User: The target is phosphoglycerate mutase from Actinomycetota.

Target sequence: MPHIYLVRHGRTTANKDGILAGRSKGVNLDNVGLDQVLKTSFALSEIKFKKVFSSPMERCIATTEILLKNNNYKSKLQISNDLNECDYGYWQNRKLKDLRKEKMWKLVQNSPSKVTFPGGESFLNILNRFKKFVIKESNKLKKDDNLLIVSHGDPIRLFVSYCLGIDLDKFQKVIIDPSSITIIDIWKKDTLVKTMNTRIDLISKSKSVLGGGAG

Starting nanobody sequence: QVQLVESGGALVQPGGSLRLSCAASGFTVSNYIMRWYRQAPGKEREWVATIIGGIGYTAYEDSVKGRFTISRDDARNTVYLQMNSLKPEDTAVYYCAKADPDTSRGRLTYSWGQGTQVTVSS

Backbone model:
């Protein structure tokens, strides 16, 4: 099976501040995001990617550029709008704490299959465009070829839910953190989720030791 | 309307220094990936340095690493290339570039300045 590496962009100031960025321009990685992506890049440095695709958003392009710069193999970055973030319409650039007060918030949490964002798109549309893109590109790959895709939280969560056979209305149960790695083996429509939401930035941080053993 | 205007190219002796400027209009440089390229006579345009929007992460081509520094002044909307310890091999026209996603072509495309000539000779 081809191996599909899904990476969510690193943390941005919008993520830090609890702002729903969507497709807003000028939303960039912050210092924590850079550190996350650098660590992810070193973990991926030995993997040869046959193709590399990014969402057109600046935060995804920046993440992908860092991953490629630190990779031992040279690959060209390609852009696809099918990998873009949800168009959240009128919810865009608002604080999540304020959006939690909206009547539609419960629908977004409990019945996302019924959600179309005013001025934006539906969760079903995100899943369909992302799924079609991944299946199309994976069908061009040979056994054990690797594909890198850099995208956003909700598109990756929706796609993982599809791969696991989880009802669209329950996709919020899937967690995809900034700069995390998810690996899916795919052939035609058969899928295996090999790993999900792997946090490289946490692997070396499990221990708070007073070095002298005093503690 | 995107415009990039390079300046600061000159004739300089080996070991000398120059600072190139790229004045940008029509967009905010801190929101985009900005790059310097150079083209020597009879050669293809080659990448020199990159500065990524937001936090300003920088990367360099190996032959200039440690000698060249890319930076920006967000108040002036200007990108700089500080070139130290210049060598005859650094002789080229230097171009500032803005990277943009092109979803119809599936790749990054670039907006270019007119270029500024740097000549390093004794």
């Amino acid at each position: 099976m081809p191996h599909i590496y899904l990476v969510r962009h690193g943390r941005t100031t919008a993520n830090k501040d609890g702002i729903l960025a969507g497709r807003s321009k000028g939303v960039n990685l912050d210092n924590v995001g850079l550190d996350q992506v650098l660590k992810t890049s070193f973990a991926l440095s030995e993997i040869k990617f046959k193709k590399v695709f990014s969402s057109p958003m600046e935060r995804c392009i920046a993440t992908t550029e860092i991953l490629l710069k630190n990779n031992n193999y040279k690959s060209k970055l390609q852009i696809s709008n099918d990998l873009n973030e949800c168009d959240y319409g009128y919810w865009q650039n608002r604080k999540l704490k304020d959006l939690r007060k909206e009547k539609m918030w419960k629908l977004v949490q409990n019945s996302p299959s019924k959600v179309t964002f005013p001025g934006g798109e539906s969760f079903l549309n995100i899943l369909n465009r992302f799924k079609k893109f991944v299946i199309k590109e994976s069908n061009k790959l040979k056994k054990d070829d690797n594909l890198l895709i850099v995208s956003h939280g909700d598109p990756i969560r929706l796609f993982v839910s599809y791969c696991l056979g989880i009802d669209l209305d329950k996709f919020q149960k899937v967690i995809i953190d900034p700069s995390s790695i998810t690996i899916i083996d795919i052939w035609k429509k058969d899928t295996l989720v090999k790993t999900m939401n792997t946090r490289i930035d946490l692997i070396s941080k499990s221990k708070s030791v007073l070095g002298g053993g005093a503690g | 309307q995107v415009q990039l205007v390079e300046s600061g190219g000159a004739l300089v002796q080996p070991g000398g220094s120059l600072r190139l400027s790229c004045a940008a209009s029509g967009f905010t440089v801190s929101n985009y990936i900005m790059r310097w390229y150079r083209q020597a006579p009879g050669k293809e345009r080659e990448w020199v340095a990159t500065i990524i929007g937001g936090i300003g992460y920088t990367a360099y081509e190996d032959s200039v690493k440690g000698r060249f520094t890319i930076s920006r002044d967000d108040a002036r909307n200007t990108v700089y290339l500080q070139m130290n310890s210049l060598k005859p091999e650094d002789t080229a026209v230097y171009y500032c570039a803005k990277a943009d996603p092109d979803t119809s072509r599936g790749r990054l495309t670039y907006s270019w300045g007119q270029g500024t000539q740097v000549t390093v000779s004794s």

Advisor: Every structure and binding outcome here comes from computation rather than measurement.

User: Numbering each chain sequentially, without an antibody scheme, what does the binder mutation R107T do?

Advisor: R107, in CDR3, grazes target L77, Q78 and I79. The mutation is predicted to be helpful and enters the parent sequence. T107 only brushes target I79, and binder I33 loses contact with target E65, so the contacts do not explain the gain.

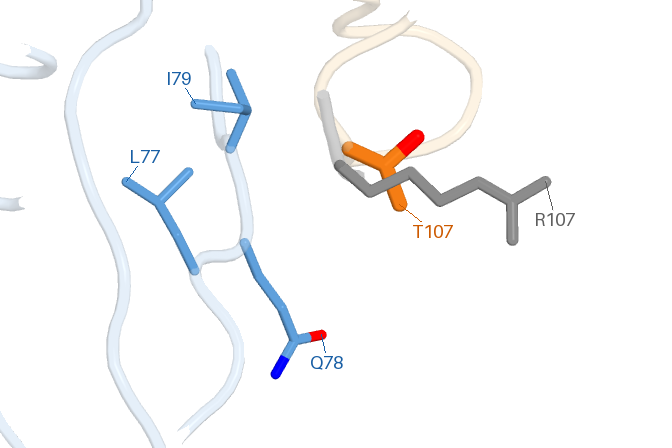
R107T beside target L77, Q78 and I79, with the old side chain gray, the new one orange and target residues blue. The close-ups each come from a single predicted structure, whose polar contacts are dashed; the description keeps to bonds found in a majority of the models.

User: What about T103F?

Advisor: T103, also in CDR3, rests against target P56 and N81. This mutant is far less likely to bind, by the model. It cannot be placed reliably on the target, perhaps because the ring needs more room than the small threonine.

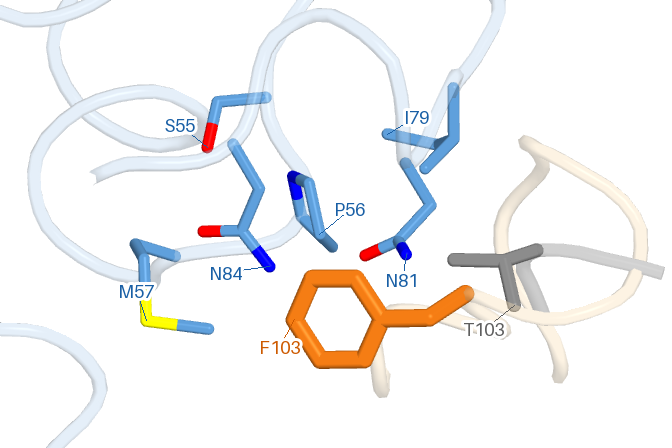
T103F laid onto the parent's pose, near target P56, I79 and N81.

User: And I55N+T103Y?

Advisor: I55, in CDR2, lies against target D30, N31 and L34, while T103 meets target P56 and N81. The pair is predicted to be strongly deleterious, and no dependable binding geometry emerges. Another ring at 103 may crowd the site, but the two effects cannot be separated.

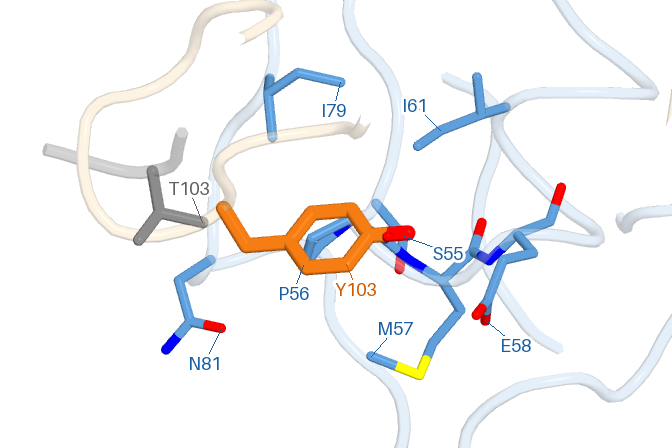
T103Y laid onto the parent's pose, near target P56, I61 and N81.

User: How does G106L fare?

Advisor: G106, in CDR3, forms a backbone-to-backbone hydrogen bond with I79 in a target strand. Leucine is predicted to be very harmful, leaving the binder's placement uncertain. Glycine, lacking a side chain, probably permits the close approach or backbone shape that this bond requires.

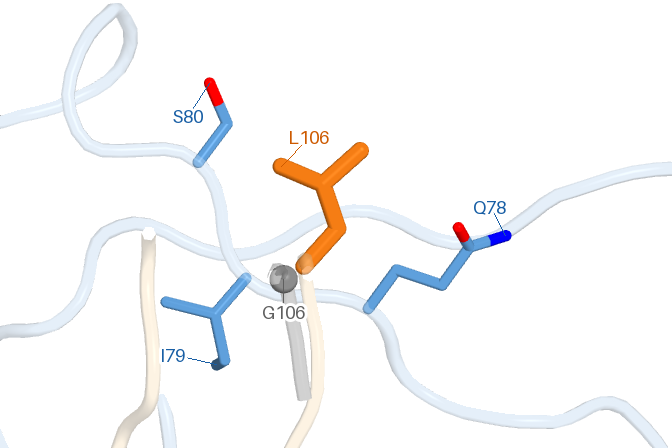
G106L beside target Q78, I79 and S80.

User: What happens with I55L?

Advisor: Binder I55 contacts target D30, N31 and L34, where a loop enters a helix. The mutant is less likely to bind, by the model. Leucine reaches the same residues, so the contacts offer no explanation, although its different branching might alter the fit.

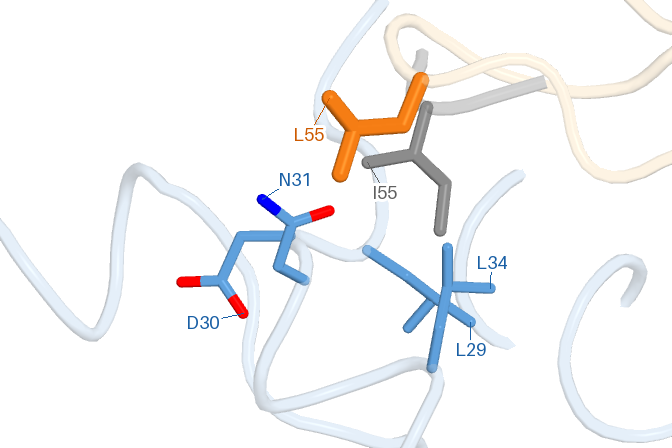
I55L with target L29, D30, N31 and L34.

User: And N31S on the binder?

Advisor: The binder's N31, in CDR1, sits against G26 in a target loop. Serine is predicted to be beneficial and joins R107T in the parent sequence. It makes only glancing contact with target G26, N28 and E58, which suggests that a smaller polar side chain is easier to accommodate here.

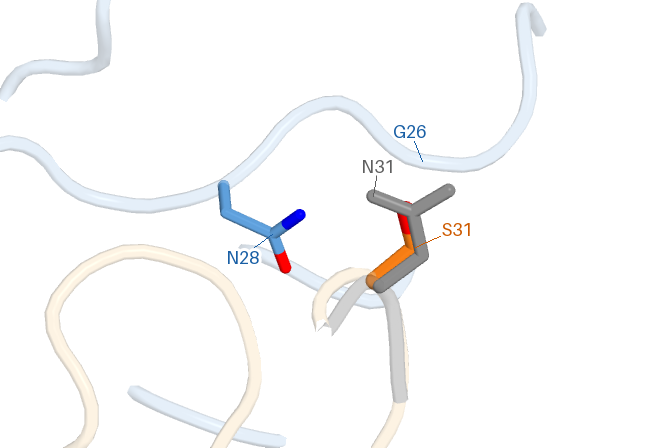
Binder N31S beside target G26 and N28.

User: What does G54K+I55P do?

Advisor: In CDR2, G54 skims target N28, and I55 leans on target D30, N31 and L34. The combination is predicted to be harmful. K54 makes a backbone-to-backbone hydrogen bond with target N31, and binder I52 settles against target A62, but P55 keeps only target N31. The lost packing or a stiffer loop may outweigh the gains, though neither mutation can be blamed alone.

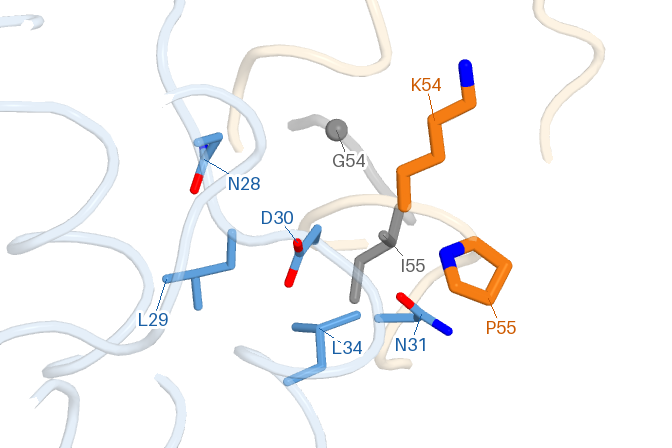
G54K+I55P near target N28, D30, N31 and L34.

User: How about I33Y?

Advisor: I33, in CDR1, makes a hydrophobic contact with I61 on a target helix. By the model, this mutant is much less likely to bind. Y33 contacts target I61, A62 and E65 and hydrogen-bonds to the backbone of I61 and A62, so the contacts alone do not account for the drop. Fitting so large a ring may strain the surrounding interface.

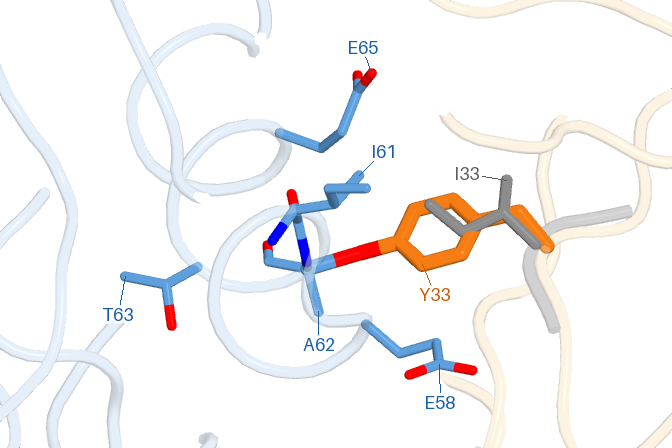
I33Y against target E58, I61, A62 and E65.

User: What does G106L do now that the parent sequence carries N31S?

Advisor: G106 still pairs its backbone with that of target I79. The mutation is again predicted to be strongly deleterious, with no trustworthy placement. The same result in both backgrounds supports the idea that this spot has little room for a side chain.

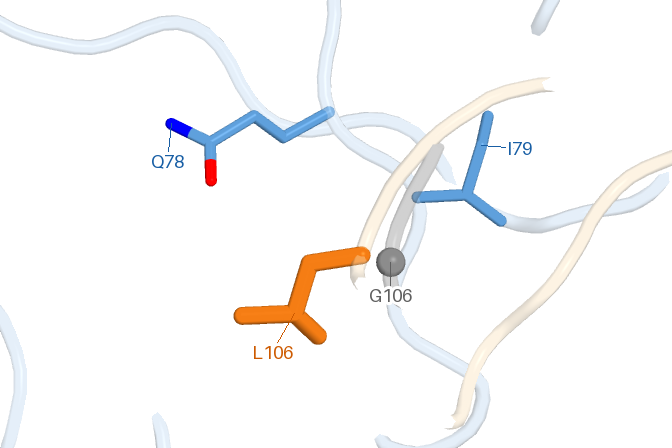
G106L beside target Q78 and I79.

User: And G53A?

Advisor: G53, in CDR2, lightly touches target N28. Alanine is predicted to be harmful. Its own contact stays the same, but binder I55 trades target N31 for L29, hinting that the added methyl group shifts the loop.

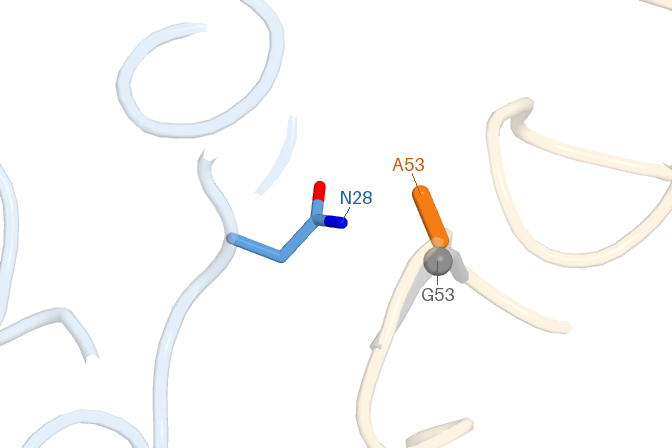
G53A beside target N28.

User: What about T107N?

Advisor: T107 has only a faint contact with target I79. The model makes this mutant less likely to bind. N107 keeps that faint contact, and binder S31 gains a backbone hydrogen bond to target N28, so the contacts leave the decline unexplained.

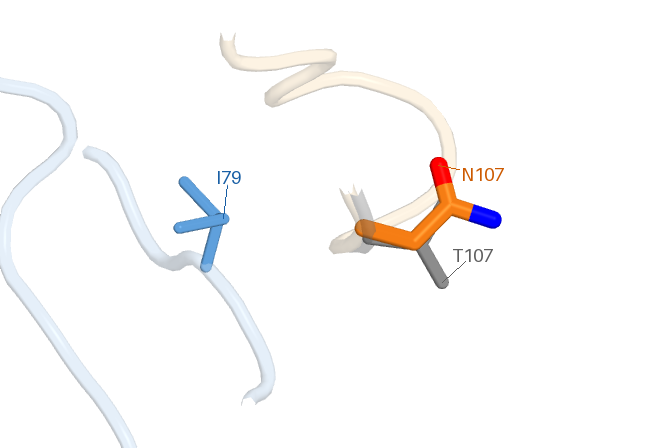
T107N beside target I79.

User: How does I55R compare with the parent sequence?

Advisor: I55 lies along target D30, N31 and L34. Arginine is predicted to be neutral, and the parent sequence keeps isoleucine. R55 rests on target N31 and makes a backbone hydrogen bond to it, while binder S31 packs against target G26 and gains hydrogen bonds with G26 and N28. These additions may offset the packing lost at target D30 and L34.

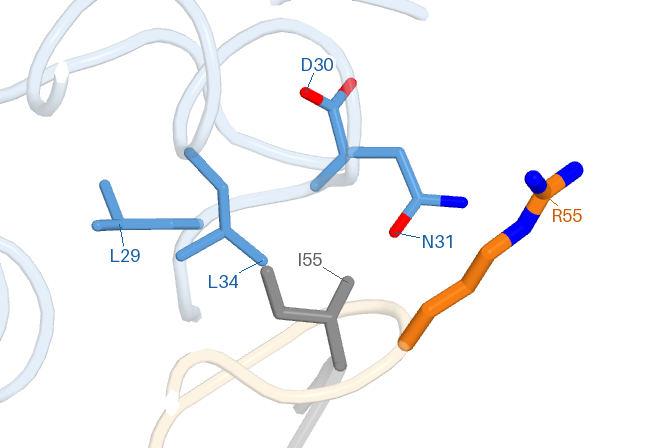
I55R with target L29, D30, N31 and L34.

User: What happens with T103Q+L108I?

Advisor: In CDR3, T103 meets target P56 and N81, and L108 covers the hydrophobic target residues I61, L77 and I79. Together the mutations are predicted to be very harmful. The model finds no convincing arrangement for the complex. Glutamine's length or isoleucine's branching near the backbone could disturb the loop, and either or both may be responsible.

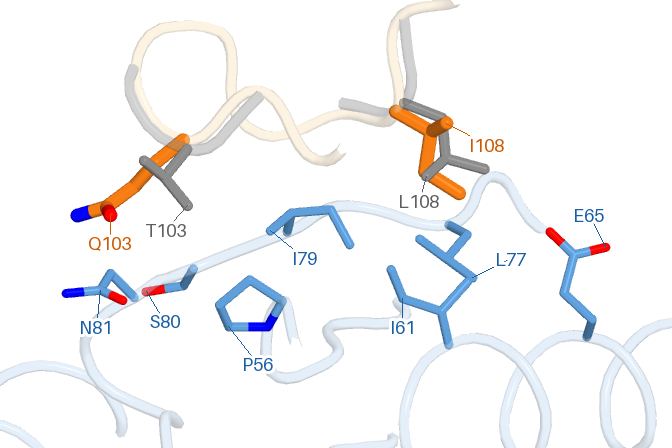
T103Q+L108I near target P56, I61, L77, I79 and N81.

User: And I52Y+T107L?

Advisor: I52, in CDR2, just reaches target A62 and I66, and T107 grazes target I79. This mutant is more likely to bind, by the model, and becomes the parent sequence. Y52 lies against target A62 and E65 and hydrogen-bonds to E65, while L107 still only brushes target I79.

Binder D62 also gains a salt bridge with target K69, which loses its contact with binder A59 and its closeness to the like-charged binder K65. Fuller contact with the helix and better charge pairing plausibly help, but neither mutation's share is isolated.

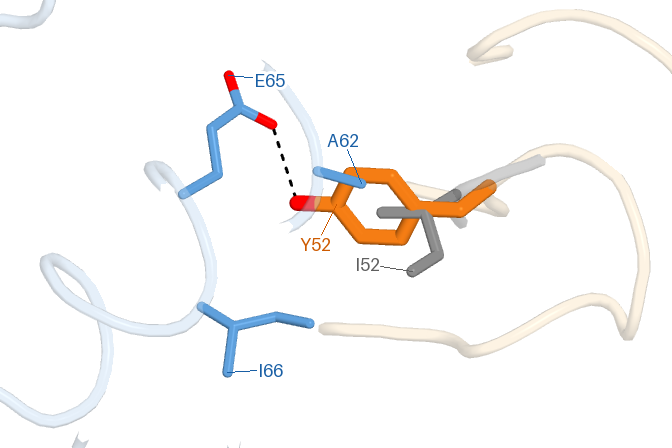
I52Y against target A62, E65 and I66.

User: What does S30R do?

Advisor: S30, in CDR1, makes marginal contact with target N28. The mutation is predicted to be harmless but brings no gain and is not kept. R30 touches that residue just as lightly, so its long side chain probably points into solvent.

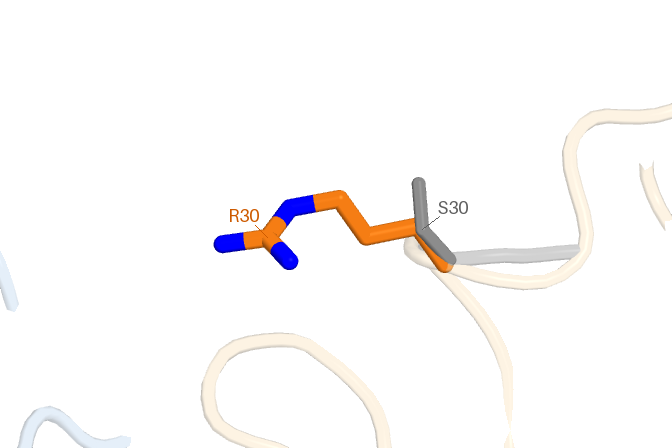
S30R, with no target residue close enough to be drawn.

User: And L107I?

Advisor: L107 skims target I79. The swap is predicted to be neutral, so leucine stays. I107 has the same slight contact, suggesting that this peripheral position hardly distinguishes the two isomers.

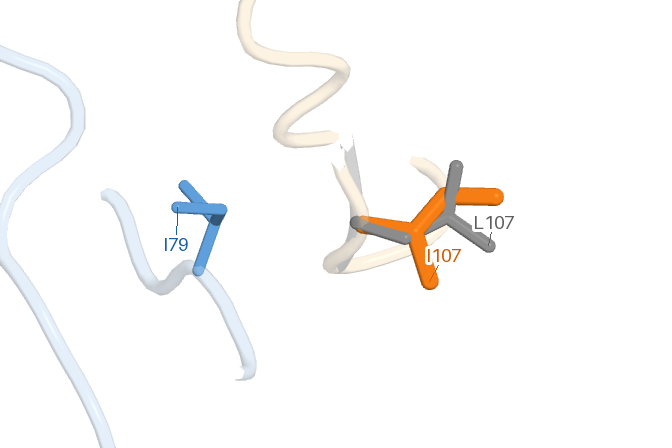
L107I beside target I79.

User: Which design ranks highest overall?

Advisor: It carries N31S+I52Y+R107L relative to the start. By the model, it is far more likely to bind than the starting nanobody, and its interface is confidently predicted.

Final sequence: QVQLVESGGALVQPGGSLRLSCAASGFTVSSYIMRWYRQAPGKEREWVATIYGGIGYTAYEDSVKGRFTISRDDARNTVYLQMNSLKPEDTAVYYCAKADPDTSRGLLTYSWGQGTQVTVSS

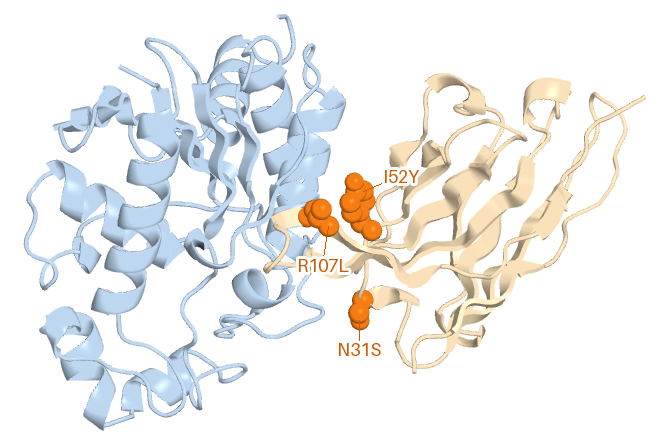
The whole final complex, with the target pale blue, the binder pale orange and side chains that differ from the start as orange spheres.

User: What does this target want from a binder?

Advisor: The predictions favor a CDR3 with nonpolar P101 and L108 covering the target patch of P56, I61, L77 and I79, a compact T103 against target P56 and N81, and G106 bonding to the backbone of target I79.

Along the target helix from I61 to K69, they favor aliphatic binder I33 on I61, and binder R35 and Y52 offering E65 a salt bridge and a hydrogen bond. Target K69 pairs with the binder's acidic D62 and Y60 backbone. Nearby, binder Y57 spans target L34 and I66, and binder I55 covers target D30, N31 and L34, though arginine does about as well there. Binder position 31 prefers serine to asparagine, 30 tolerates arginine, and 107 accepts leucine or isoleucine.

The predictions argue most strongly against added bulk, as in I33Y, T103F and G106L, and against I55N+T103Y and T103Q+L108I. They also disfavor G53A, I55L, T107N and G54K+I55P, so keeping or adding contacts does not by itself make a mutant more likely to bind in the model.